# Side-chain replacements in a minibinder for a PemK/MazF family toxin

The target was a type II toxin-antitoxin system PemK/MazF family toxin from Actinomycetes, possibly a single domain of it.

Target sequence: MIGGLHRGSVWVADFEPPIGRRPVVVLTRDAAIPVLTNVTVALITRSAVGSPAEVPLGAAEGLRQDCVANCDNIHTVAVRQLVSRVGELGPERLQRLAGAIRIALDV

Starting binder sequence: SLKEIAEAADAQYKLIKELKAKGASEKDIARLERLATKFTVYAFFYSEEVKEHGEEAVANSEIRQMMMKAGKDFLEFAKEVINQ

Computed backbone of the complex, before any changes:
């Protein structure tokens, strides 16, 4: 298991073109990560329009640029495509992440 | 250019792998990895600015400056590791 891989961790993921290499937030629940080959992630984007499916992120998460986790933009990636760890969401941001996912998926 | 930036990022990860294989210390490798991660994250955000506004409009942006500094810091420290 890759060290520091848990729900809410922020990684650089190496997607195939055209998505490419970019930061993501891991959404997969911690209990599933050790038994899965792939994990679910939300893409991180610079644009923030205040959507309830977006979670504000920044320096506290290791990003240094004001950005959002975009829960309307969810992908599956192989664990080996997570090439480096950037940081992680704290408890408050994790709570927001859960809310944003419920809105994005209407659950 | 964005192509040159992507190639630089790939070169950084390749060099880290080579230095690790040659026995560079875990401490030195960890520092190189942190610098390469900074470069890649800043490069991503810079590329988003370029796509939105064009390269000329963002040539003096703070994010570009941070990307360039991370790249320079990586190169300088990698040279120290190589010359040990």
């Amino acid at each position: 298991m890759i060290g520091g891989l848990h729900r809410g961790s922020v990684w650089v993921a190496d997607f195939e073109p055209p998505i490419g290499r970019r930061p993501v937030v891991v959404l997969t629940r911690d209990a599933a990560i050790p038994v899965l080959t792939n994990v679910t992630v939300a893409l991180i984007t610079r644009s923030a329009v205040g959507s309830p499916a977006e979670v504000p992120l920044g320096a506290a998460e290791g990003l240094r640029q004001d950005c959002v986790a975009n829960c309307d933009n969810i992908h599956t990636v192989a664990v080996r495509q997570l090439v480096s760890r950037v940081g992680e969401l704290g408890p408050e941001r994790l709570q927001r992440l859960a809310g944003a996912i419920r809105i994005a998926l209407d659950v | 250019s964005l192509k040159e930036i992507a190639e630089a990022a790939d070169a950084q990860y390749k060099l880290i792998k080579e230095l690790k294989a040659k026995g560079a210390s875990e401490k030195d490798i960890a520092r190189l990895e942190r610098l390469a991660t900074k470069f890649t994250v800043y490069a991503f955000f810079y590329s988003e600015e370029v796509k939105e506004h064009g390269e000329e409009a963002v040539a003096n942006s703070e994010i570009r400056q941070m990307m360039m500094k991370a790249g320079k810091d990586f190169l300088e420290f990698a040279k120290e590791v190589i010359n040990q």

All structures and effects reported here were computed, and none was confirmed by experiment.

Round 1. M66E, in helix 3 of the binder, increased predicted affinity and gave the first new lead. Neither methionine nor glutamate made a steady contact with the target. Elsewhere, binder E48 gained a hydrogen bond to the backbone of target R46, and binder I63 came to rest against target Q65. The benefit may have been indirect, or the added negative charge may have suited this arginine-rich surface.

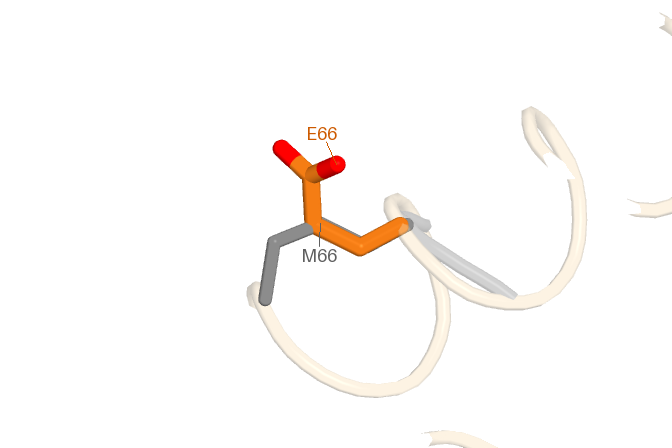
Close-up of M66E, with no target residue near enough to draw; in the close-ups, old side chains are gray, new ones orange and target residues blue. Here and below, any dashes link polar atoms that lie close in one sampled model; the description keeps to bonds found in a majority of the models.

Round 2. E48I, in helix 2, scored far below the current lead and was dropped. The glutamate had hydrogen-bonded to the backbone of target R46, whereas the variant had no reliable binding pose. Isoleucine cannot form that bond, and its branching close to the main chain may have fitted this site poorly, but the cause remained uncertain.

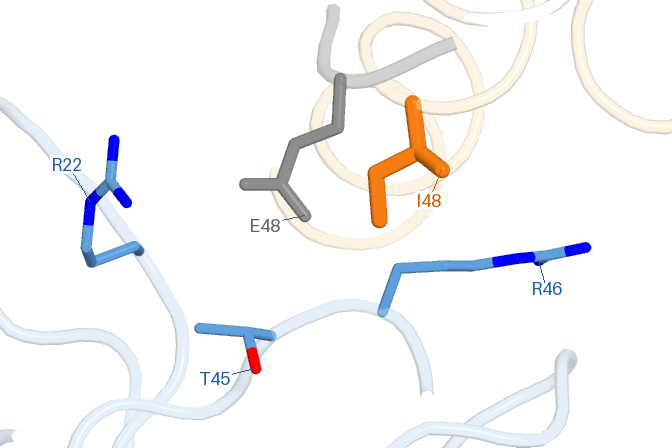
E48I beside target R22, T45 and R46.

Round 3. The calculation strongly disfavored I63H, in helix 3. The isoleucine had lain against target Q65, and with histidine the binder could not be placed with confidence. A rigid, normally uncharged ring may have been a poor match for the target loops carrying R46, R64 and Q65. I63 was retained.

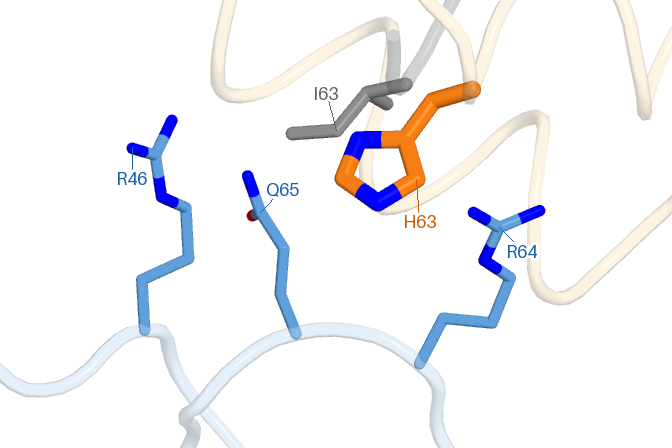
I63H with target R46, R64 and Q65.

Round 4. F45A and E48D, both in helix 2, together caused a large decrease in predicted affinity and were discarded. Binder F45 had been seated against target R46, L63, Q65 and C67, while E48 had bonded to the R46 backbone. No dependable pose remained. Alanine removed a broad packing surface and aspartate shortened the reach of the acid, so either could have been responsible.

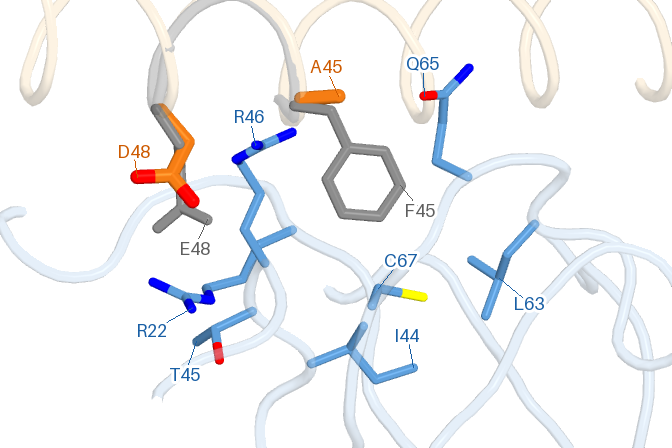
F45A and E48D laid onto the earlier design's pose, with target residues including R46, L63, Q65 and C67.

Round 5. A6V, in helix 1, made a poorer predicted binder and was not kept. The alanine had only grazed target R21, and the valine had no steady contact. Binder V41 gained packing on target V86 and binder E52 a salt bridge with target R46, but F45 lost touch with target L63 and E48 lost its backbone hydrogen bond. The bulkier residue may have shifted how the helices sat on the target.

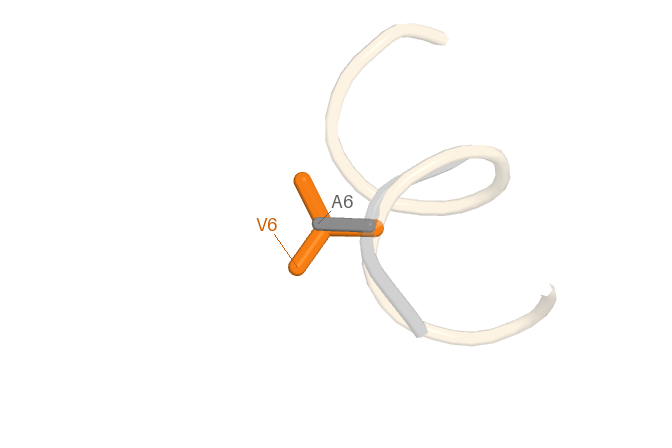
A6V, with no target residue close enough to be drawn.

Round 6. The predicted effect of A9S in helix 1 combined with F45Y in helix 2 was negative, and the current lead stood. A9 had made only marginal contact with target R21, whereas F45 had packed against target R46, L63, Q65 and C67. The variant's pose was uncertain. Each replacement added a hydroxyl group, which might be hard to accommodate in the close packing around F45, although their effects were not separated.

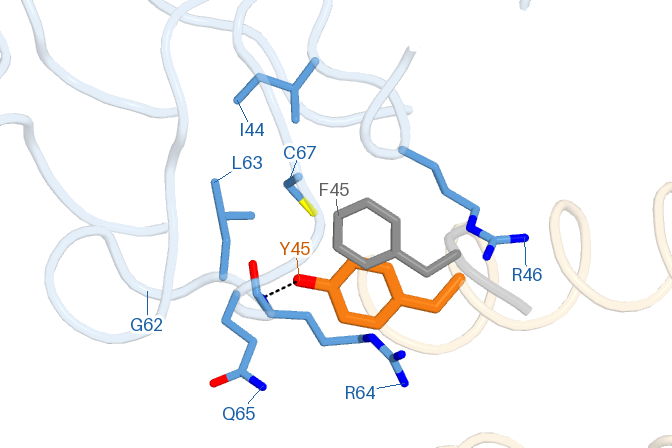
F45Y with target residues including I44, R46, L63, Q65 and C67.

Round 7. With F44E and E52Q, both in helix 2, the design scored far below the current lead, and neither was adopted. F44 had rested on target R22 and P23, while E52 had no steady partner. No convincing pose was found. Loss of the aromatic ring, which can lie flat against proline and the aliphatic part of arginine, was the likelier cause, but E52Q also removed a negative charge.

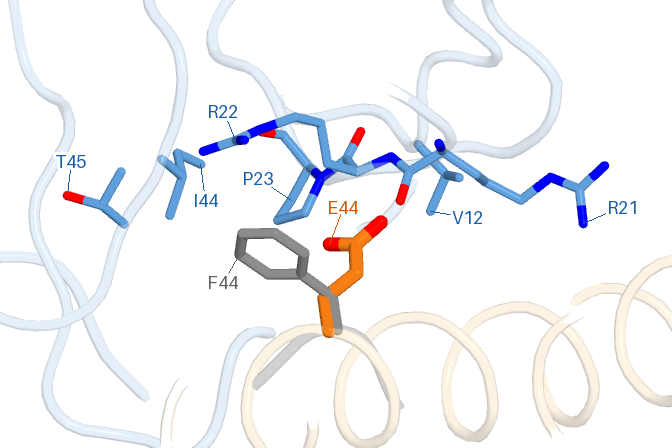
F44E laid onto the earlier design's pose, near target residues including R21, R22 and P23.

Round 8. I63D was favored by the calculation and was carried forward. Where isoleucine had only packed against target Q65, aspartate formed salt bridges with target R46 and R64 and also lay against R64. Binder E48 added a hydrogen bond and packing with target T45, while F45 lost its contact with Q65. A compact acid appeared well suited to linking the positively charged arginines of these target loops.

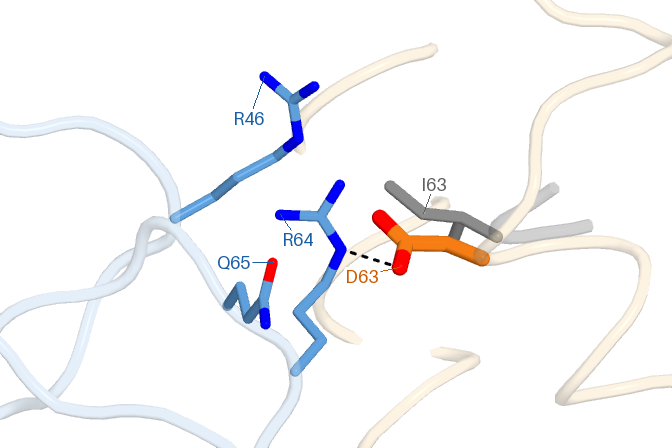
I63D with target R46, R64 and Q65.

Round 9. Predicted affinity fell sharply with E48D alone, so the glutamate stayed. E48 had packed against target T45 and hydrogen-bonded to both T45 and the R46 backbone. Aspartate exchanged these contacts for a salt bridge with R46. Keeping the charge was therefore not enough, possibly because the shorter side chain no longer reached T45 or was less favorable in a helix.

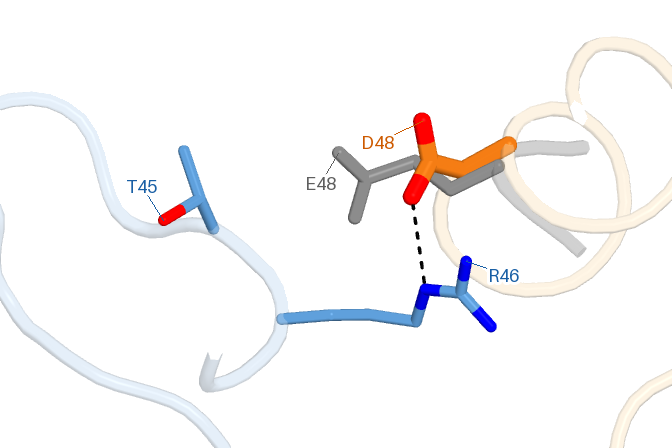
E48D beside target T45 and R46.

Round 10. Pairing F44D with D63Y gave a much poorer predicted binder, which was set aside. The replacements removed both the ring that had covered target R22 and P23 and the acid that had bridged target R46 and R64, and the model gave no trustworthy pose. The design still had an aromatic and an acid at these positions, but apparently each in the wrong surroundings. Their separate costs were unknown.

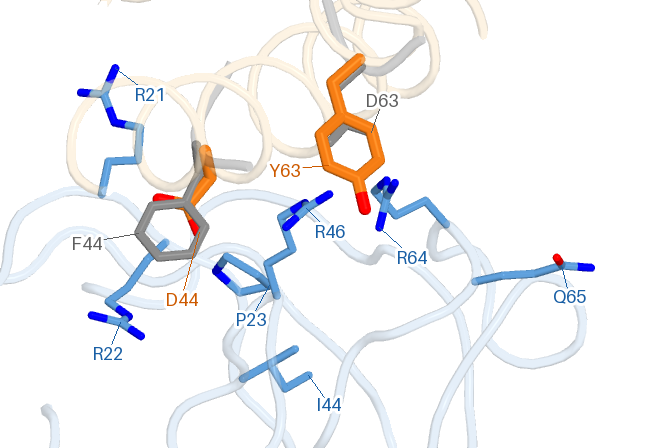
F44D and D63Y laid onto the earlier design's pose, with target residues including R22, P23, R46 and R64.

Round 11. T37Y, in helix 2, had a strongly negative predicted effect and was rejected. The threonine had hydrogen-bonded to target S84 and fitted against S84 and V86 on a target strand. With tyrosine, the binder's placement became unreliable. Tyrosine also carries a hydroxyl, but at the end of a large ring, for which there was probably too little room.

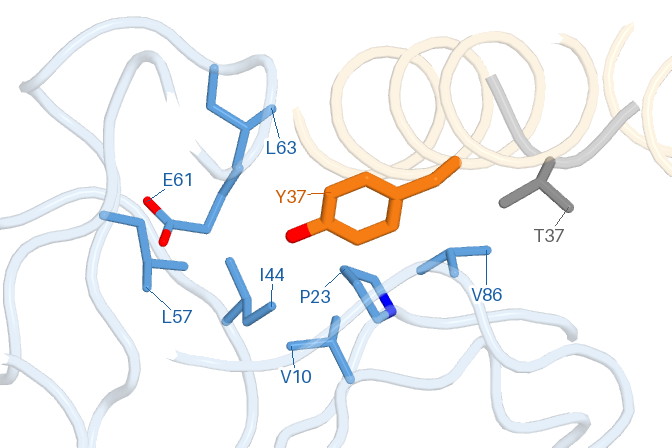
T37Y among target residues including P23, I44, L63 and V86.

Round 12. E49D in helix 2, together with D63M, decreased predicted affinity, leaving the current lead unchanged. Binder D49 preserved the glutamate's packing and salt bridge with target R46. M63 packed against target R46 and Q65 but could not form the aspartate's salt bridges. Binder Y42 and E52 gained hydrogen bonds to target R64 and S47, respectively, while binder K38 came near the like-charged R64. The contacts pointed to the lost charge at position 63, though E49D may have contributed.

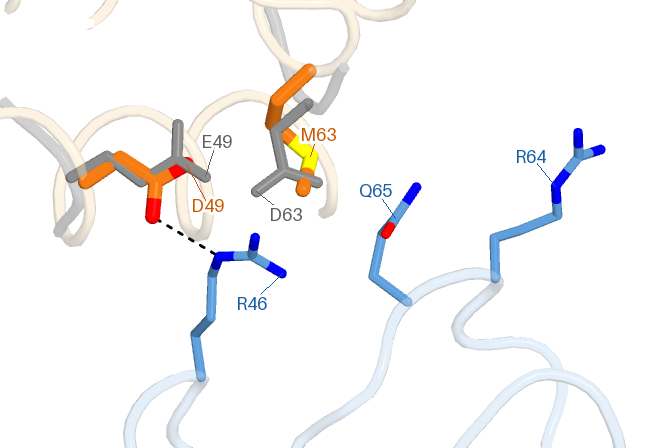
D63M and E49D with target R46, R64 and Q65.

Round 13. D63Q scored below the current lead and was not retained. The neutral glutamine packed against and hydrogen-bonded to target Q65 in place of the salt bridges with R46 and R64. Binder F45 regained Q65, but E48 lost its contacts with target T45 and its bond to the R46 backbone, packing on R46 instead. A polar group without charge seemed an inadequate substitute here.

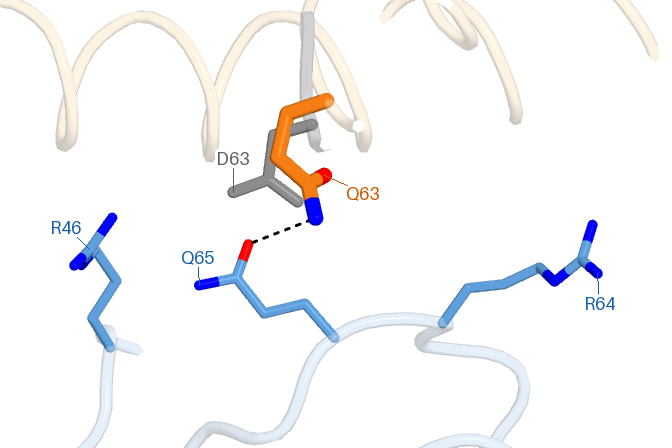
D63Q with target R46, R64 and Q65.

Round 14. The calculation disfavored D63E, and aspartate remained in place. Glutamate kept the packing and salt bridge with target R64 but lost the bridge to R46. Binder E48 again lost its hold on target T45 and the R46 backbone. Since the charge was unchanged, length evidently mattered too: the extra methylene probably moved the acid away from where it could engage both arginines.

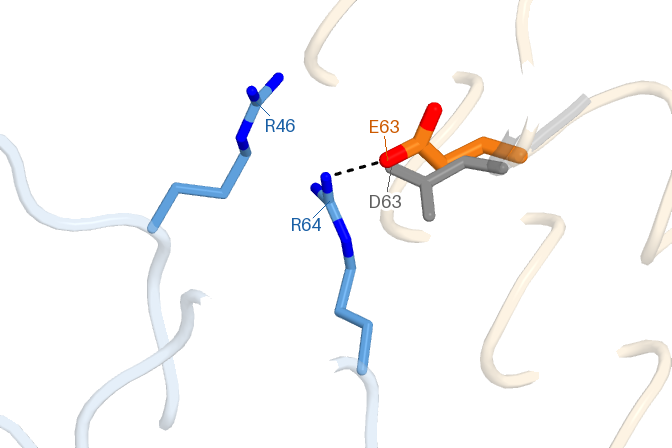
D63E beside target R46 and R64.

Round 15. I16V in helix 1 and F77K in helix 3 jointly gave a better predicted binder, which became the current lead. Neither position had a steady target contact before or after, so the contacts did not explain the gain. An effect on the binder's own helix packing or surface was possible, and neither replacement could be credited individually.

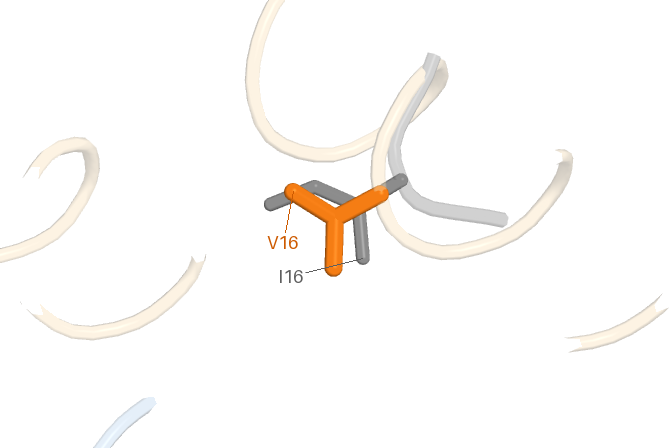
I16V, with no target residue within drawing distance.

Round 16. T37H with E48Q lowered predicted affinity greatly, and both were dropped. T37 had engaged target S84 and V86, and E48 had engaged target T45 and the R46 backbone. The variant could not be positioned reliably. Histidine, like tyrosine earlier, may have been too bulky at position 37, but the share due to neutralizing E48 could not be determined.

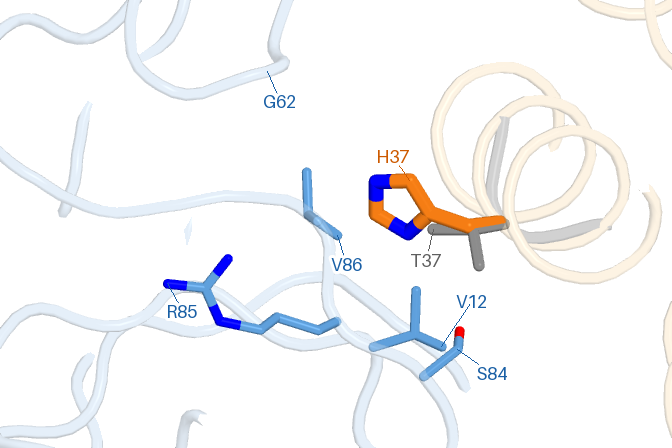
T37H laid onto the earlier design's pose, with target residues including V12, S84 and V86.

Round 17. The predicted effect of Y42E and E48L, both in helix 2, was positive, and both were kept. Y42 had only brushed target R64, whereas E42 formed a salt bridge with it and a hydrogen bond to target Q65. L48 gave up the glutamate's hydrogen bonds and only lightly touched target T45 and R46. Binder F45 traded contacts with target L63 and R64 for Q65, and E49 lost its packing on R46. Binder E62 settled against R64, and the like-charged K38 drew close to it. The new acid plausibly drove the gain, though it was not tested alone. Hydrogen bonding at position 48 was dispensable in this setting, and leucine may have suited the helix better than isoleucine or aspartate.

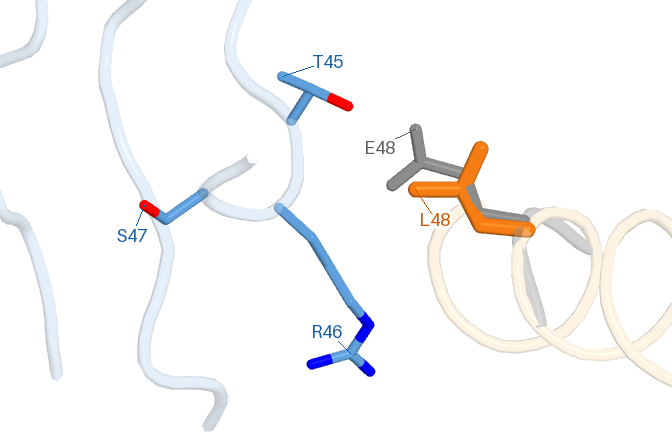
E48L beside target T45, R46 and S47.

The best design overall came from round 17 and carried I16V, Y42E, E48L, I63D, M66E and F77K. It was a far better predicted binder than the starting design, and its interface was modelled with confidence.

Final binder sequence: SLKEIAEAADAQYKLVKELKAKGASEKDIARLERLATKFTVEAFFYSLEVKEHGEEAVANSEDRQEMMKAGKDFLEKAKEVINQ

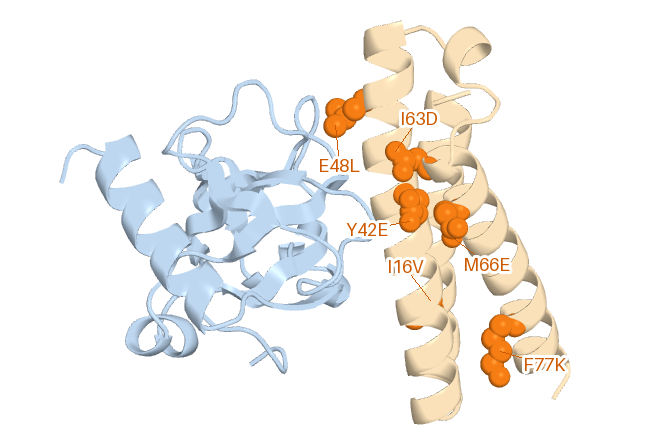
The whole final complex, with the target in pale blue, the binder in pale orange and side chains that differ from the start as orange spheres.

Overall, the predictions favored a closely packed helix 2 with acids positioned against the target's arginines. Binder F44 covered target R22 and P23, and binder F45 lay against target R46, Q65 and C67. Every variant that changed either phenylalanine was disfavored, although each also carried another replacement. Position 37 favored the small, hydrogen-bonding threonine against target S84 and V86. Binder Y13 against target V83 and S84, T40 against target V12 and R21, and the salt bridge from D10 to target R21 completed this side of the interface but were never varied.

At the target loops, the predictions favored aspartate at binder position 63, which bridged R46 and R64 and hydrogen-bonded to Q65 in the final model. Binder E49 paired with target R46, while E42 and E62 paired with target R64, against which E66 also packed. The calculations argued against rings at position 37, valine at position 6, and a longer or uncharged substitute for D63. Position 48 accepted glutamate, or leucine alongside E42, but isoleucine and aspartate were strongly disfavored. An acid alone was thus no guarantee of higher predicted affinity on this basic surface, and its position and reach mattered as well.